# Changes to a nanobody designed against nuclear transport factor 2

Target, nuclear transport factor 2: MGDKPIWEQIGSSFVQHYYQLFDTDRTQLGAIYIDASCLTWEGQQFQGKAAIVEKLSSLPFQKIQHSITAQDHQPTPDSCILSMVVGQLKADEDPIMGFHQMFLLKNINDAWVCTNDMFRLALHNFG

Starting nanobody, numbered sequentially along the chain: QVQLVESGGGVVQPGRSLRLSCAASGFTDSDGLMGWYRQAPGKQRELVASIWSDNGDTNYADSVKGRFTISRDNSKNTMYLQMNSLKPEDTAVYYCAKLGIVDNLLYQYWGQGTQVTVSS

All structures and outcomes here were computed, and none was measured in an experiment.

## L33S and L106Y

Binder Leu33 in CDR1 touched target Gln9, while Leu106 in CDR3 lay against target Ser13 and Phe14 and shared a backbone hydrogen bond with Trp112. The predicted outcome of L33S with L106Y was a large loss of binding. The mutant could not be placed reliably, so no contacts explained the loss. The starting design remained the reference.

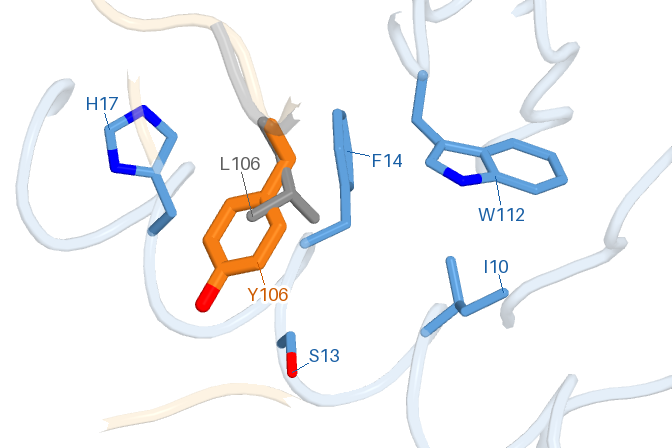
L106Y, with the old side chain gray, the new one orange, and target Ile10, Ser13, Phe14, His17 and Trp112 blue. Throughout, dashed lines are the polar contacts of just the one model drawn; the description keeps to bonds found in a majority of the models.

## W52Y and L99V

Binder Trp52 in CDR2 rested on target Ser13, and Leu99 in CDR3 on target Ile10. Engineered into the reference, W52Y and L99V preserved predicted binding and were not kept. Tyr52 only grazed target Ser13 and Gln16, and Val99 made no lasting contact, suggesting that neither original contact was essential.

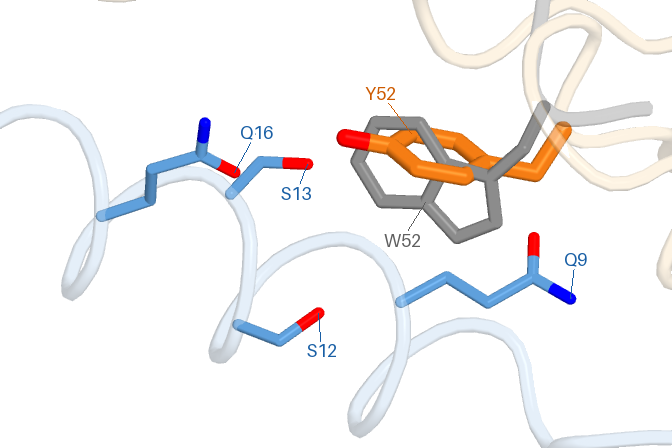
W52Y beside target Gln9, Ser12, Ser13 and Gln16.

## L33N and T58K

Binder Leu33 met target Gln9, and Thr58 in CDR2 brushed target Gly2 and Asp3. In the L33N and T58K mutant, modelled recognition was intact. Both new residues retained those contacts, and binder Trp52 also reached Gln9. The reference stayed unchanged.

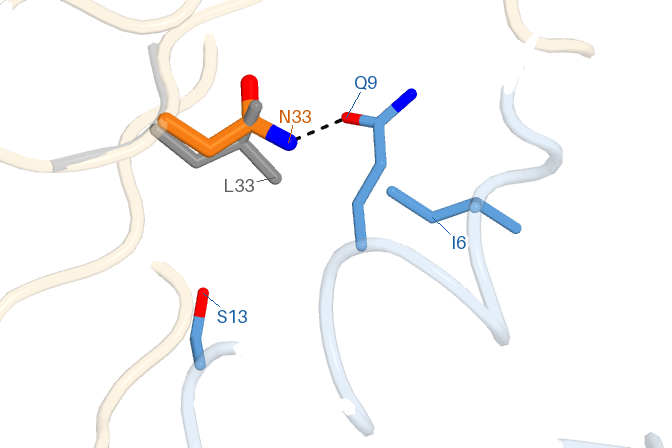
L33N beside target Ile6, Gln9 and Ser13.

## I101V and Q108W

In CDR3, Ile101 touched target His17, and Gln108 shared a backbone hydrogen bond with target Asp110. The computed outcome of I101V with Q108W was a gain in binding, and this mutant became the reference.

Both contacts survived. Trp108 also lay against target Ile10 and Trp112, and binder framework Trp110 gained a hydrogen bond to target Asp110. The indole probably helped by covering nonpolar surface, although the two changes were not separated.

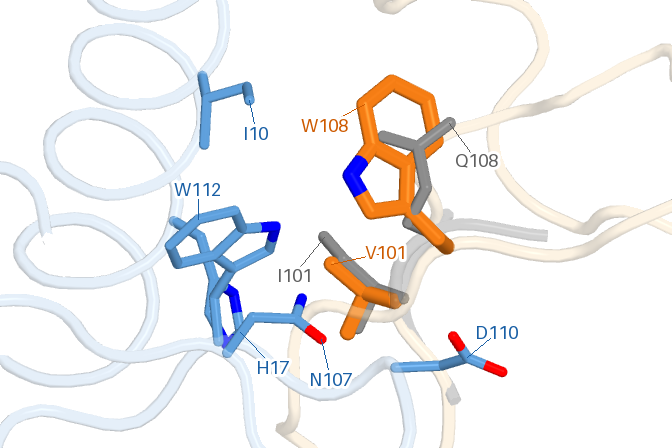
Q108W and I101V with target Ile10, His17, Asn107, Asp110 and Trp112.

## Y107R

Binder Tyr107 in CDR3 sat against Asp110 and Ala111 in a target loop. Built into the reference, Y107R tightened predicted binding and was carried forward. Arg107 retained both contacts and hydrogen-bonded to the backbone of target Asn109, while binder Trp108 settled against Asp110. The added bond, and a positive charge near an acidic residue, plausibly explained the gain.

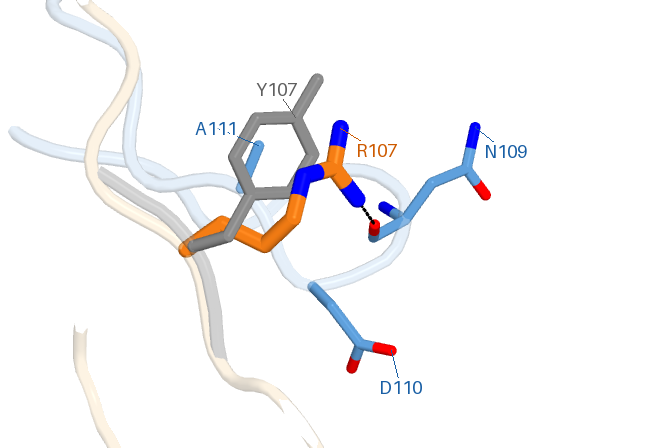
Y107R beside target Asn109, Asp110 and Ala111.

## G32N and G56S

Binder Gly32 in CDR1 had no stable target contact, and Gly56 in CDR2 skimmed target Met1. In the G32N and G56S mutant, predicted recognition was essentially unchanged. Neither new residue engaged the target consistently, which probably explained the indifference, although binder Trp108 reached target Ile6. Neither change was kept.

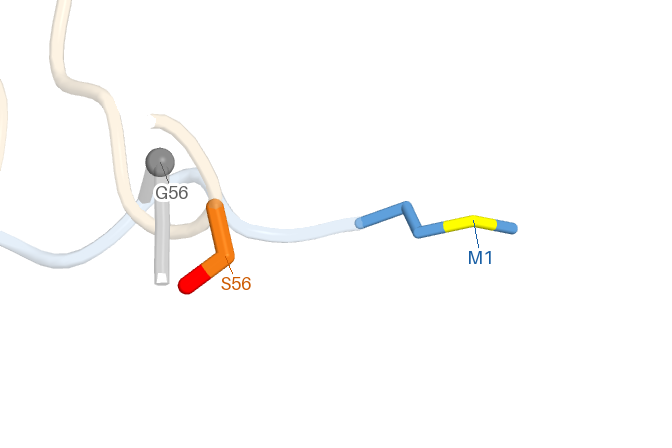
G56S near target Met1.

## N59V and W108I

Binder Asn59 in CDR2 touched target Lys4 and Pro5, while Trp108 covered target Ile10 and Asp110. The predicted outcome of N59V with W108I was a large loss of binding. Val59 retained only Lys4, and Ile108 only the backbone bond to Asp110. Reduced packing at either site could have been responsible.

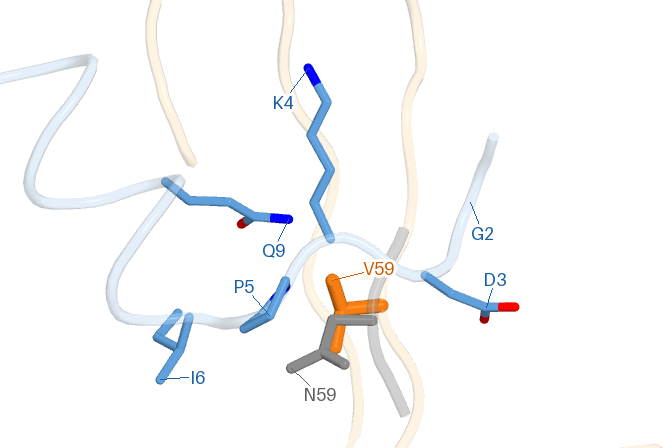
N59V with target Gly2 through Ile6 and Gln9.

## N104I and L106N

In CDR3, Asn104 touched target Leu21 and bonded through its backbone to His17, while Leu106 lay against target Ser13 and Phe14. Introduced into the reference, N104I and L106N loosened predicted binding. Both positions retained their backbone bonds, but Ile104 traded Leu21 for target Ala31. Asn106 hydrogen-bonded to Ser13 and met His17 instead of Phe14. The polar contact may have been a poor substitute for hydrophobic packing, though neither change was isolated.

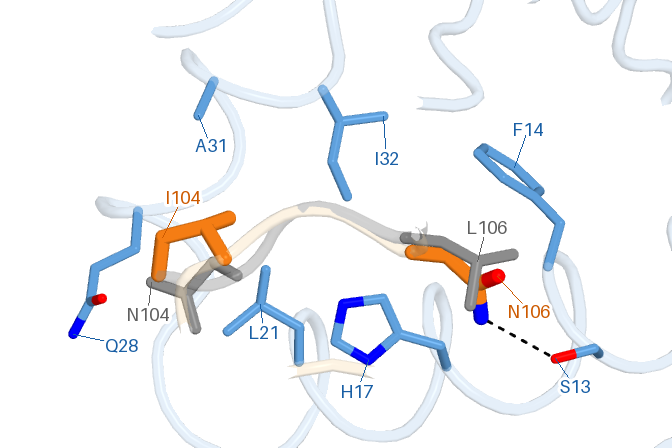
L106N and N104I with target Ser13, Phe14, His17, Leu21, Gln28, Ala31 and Ile32.

## L33V and W108N

Binder Leu33 touched target Gln9, and Trp108 rested on target Ile10 and Asp110. In the L33V and W108N mutant, modelled recognition was poorer. Val33 still met Gln9, while Asn108 gained hydrogen bonds to target Asn107 and Trp112 but left Ile10. That missing nonpolar contact was the likelier cause, though L33V could have contributed.

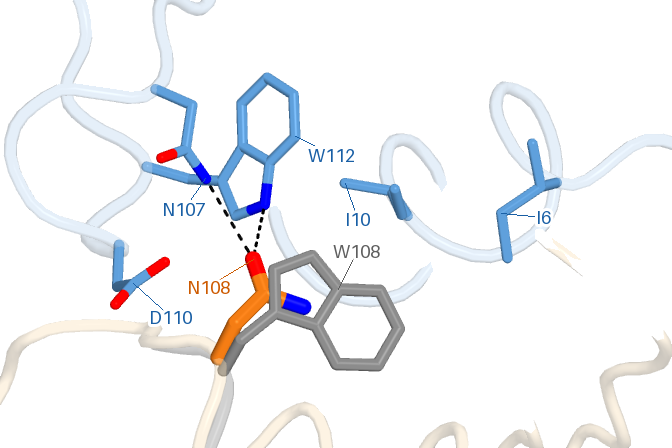
W108N with target Ile6, Ile10, Asn107, Asp110 and Trp112.

## L33V and L99H

Binder Leu33 and Leu99 touched neighbouring residues of a target helix, Gln9 and Ile10. The computed outcome of L33V with L99H was a steep loss of binding. No dependable binding geometry emerged, so a poor fit of polar histidine beside Ile10 remained conjecture.

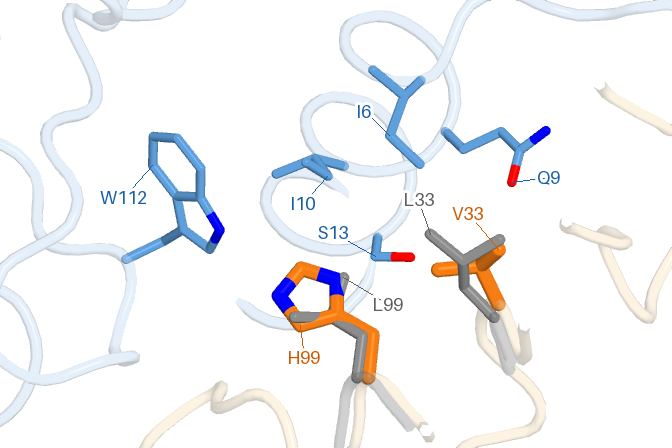
L99H and L33V with target Ile6, Gln9, Ile10, Ser13 and Trp112.

## N59V and L99Y

Binder Asn59 lay along target Lys4 and Pro5, and Leu99 against target Ile10. Engineered into the reference, N59V and L99Y greatly loosened predicted binding. The complex was too uncertain for contacts to be read. Tyrosine may have crowded the site, but N59V had also appeared in an earlier large loss.

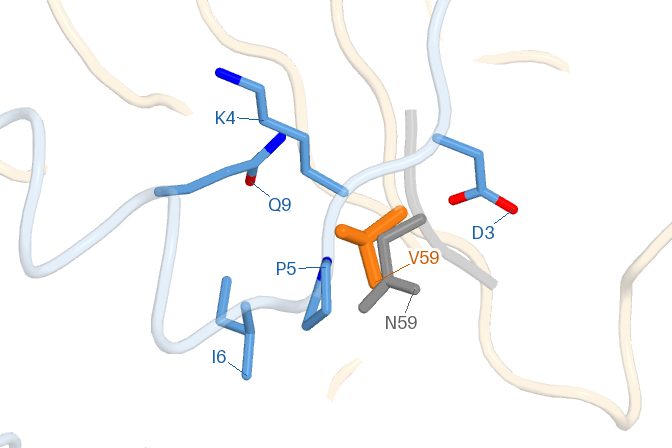
N59V with target Asp3, Lys4, Pro5, Ile6 and Gln9.

## W52E

Binder Trp52 leaned on target Gln9 and Ser13. In the W52E mutant, predicted recognition was better, and it became the reference. Glu52 still touched Gln9 and formed a salt bridge with target Lys4, while the backbone of binder Asp57 gained a hydrogen bond to Gln9. Charge pairing apparently suited this polar patch better than either aromatic ring had.

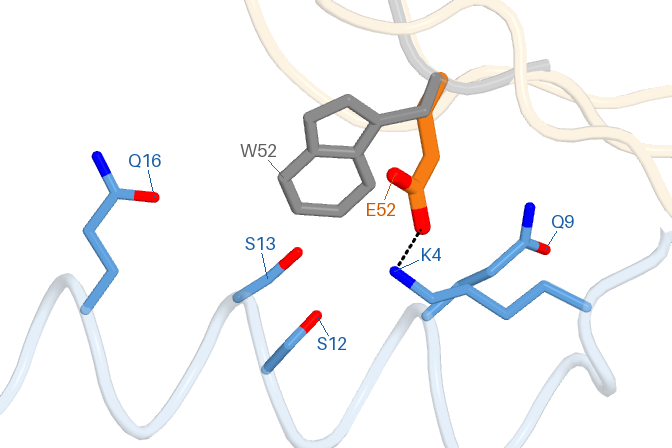
W52E with target Lys4, Gln9, Ser12, Ser13 and Gln16.

## W108S

Binder Trp108 spanned target Ile10, Asp110 and Trp112. The predicted outcome of W108S was a large loss of binding. Ser108 retained the backbone bond and hydrogen-bonded to target Asn107 and Trp112, but the packing disappeared, as did the bond from binder Trp110 to target Asp110. Together with the glutamine, isoleucine and asparagine results, this suggested that the site rewarded a broad aromatic surface.

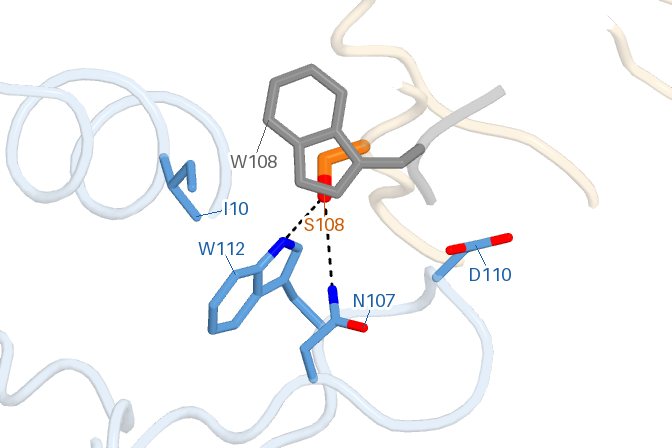
W108S with target Ile10, Asn107, Asp110 and Trp112.

## S50K

Binder Ser50 in CDR2 hydrogen-bonded to target Gln9. Placed in the reference, S50K sharply loosened modelled binding. Lys50 still bonded to Gln9 and also reached target Ile6 and the Lys4 backbone. However, binder Asp57 lost its salt bridge with Lys4, and framework Leu47 left Ile6. The long, positive side chain probably disrupted its neighbours' contacts.

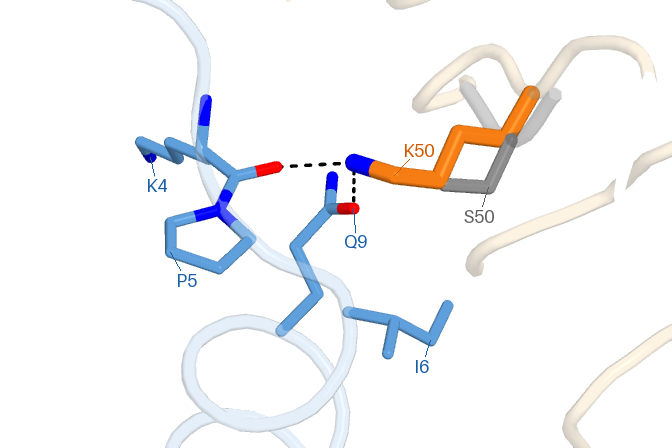
S50K with target Lys4, Pro5, Ile6 and Gln9.

## L99S

Binder Leu99 rested against target Ile10. In the L99S mutant, predicted recognition was far poorer. Ser99 found no steady partner and the nanobody shifted. Despite some new packing elsewhere, binder Leu47, Ser50 and Glu52 lost their respective interactions with target Ile6, Gln9 and Lys4. Since valine had been tolerated without touching Ile10, an aliphatic residue here may have mattered mainly by supporting the binding geometry.

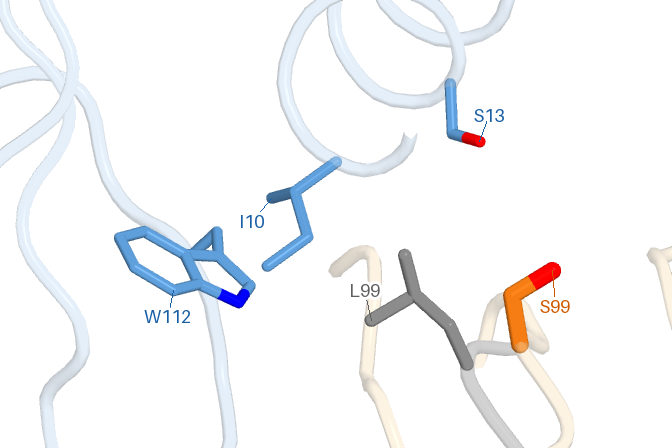
L99S with target Ile10, Ser13 and Trp112.

## L33W and T58I

Binder Leu33 touched target Gln9, while Thr58 now lay against target Met1 and hydrogen-bonded to the backbone of Gly2 and Lys4. The computed outcome of L33W with T58I was a large loss of binding. Trp33 added a contact with target Ile6, which binder Leu47 lost. Ile58 merely brushed Gly2, and binder Asp57 lost its bond to Gln9. Crowding by tryptophan, release of the target's N-terminus, or both could have been responsible.

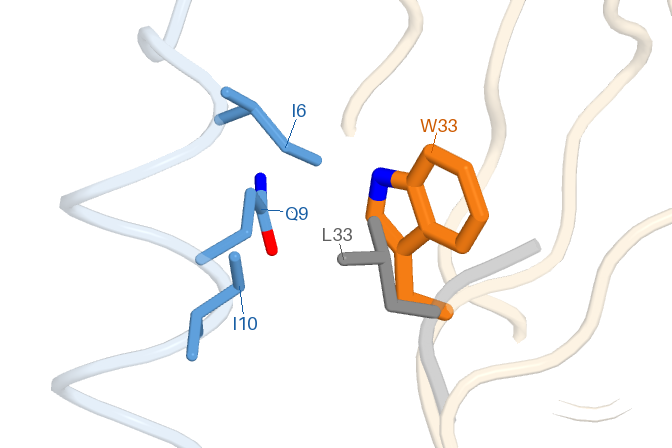
L33W with target Ile6, Gln9 and Ile10.

## R107Y

Binder Arg107 bonded to the backbone of target Asn109 and touched Asp110 and Ala111. Introduced into the reference, the reversion R107Y loosened predicted binding. Tyr107 retained only Ala111, and binder Trp108 no longer lay against Asp110, supporting the idea that arginine secured this target loop.

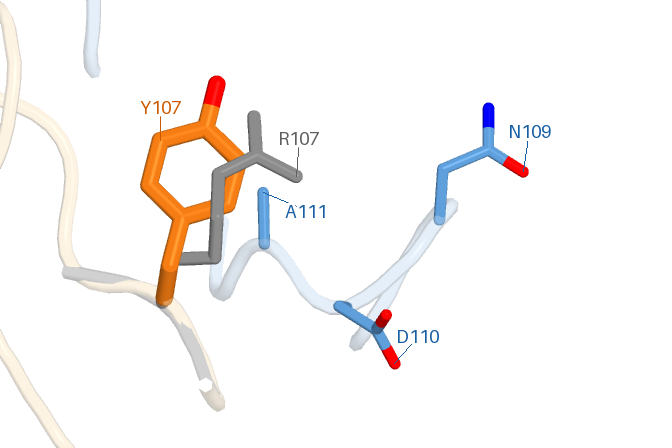
R107Y beside target Asn109, Asp110 and Ala111.

## W52E, I101V, Y107R and Q108W together

The best design carried these four changes and was predicted to bind far better than the start, with a confidently modelled interface.

Final nanobody: QVQLVESGGGVVQPGRSLRLSCAASGFTDSDGLMGWYRQAPGKQRELVASIESDNGDTNYADSVKGRFTISRDNSKNTMYLQMNSLKPEDTAVYYCAKLGVVDNLLRWYWGQGTQVTVSS

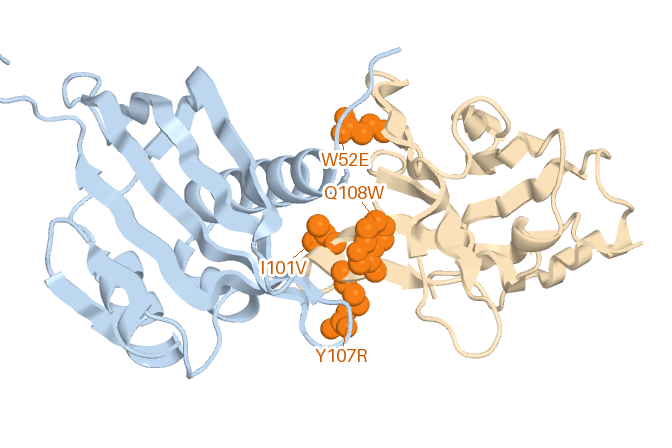
The final complex, with the target pale blue, the binder pale orange and the changed side chains as orange spheres.

In CDR3, the predictions favored tryptophan at 108 over target Ile10 and Trp112, arginine at 107 along the target's Asn109 to Ala111 stretch, and an aliphatic residue at 99. Paired changes gave weaker support for keeping binder Leu106 against target Phe14. In CDR2, they favored glutamate at 52 beside target Lys4 and a small serine at 50 bonding to target Gln9, with binder Asp57, Thr58 and Asn59 holding the target's N-terminal segment.

The predictions disfavored lysine at binder position 50, serine at 99 and smaller residues at 108. New hydrogen bonds did not compensate when they came at the cost of established packing or a salt bridge.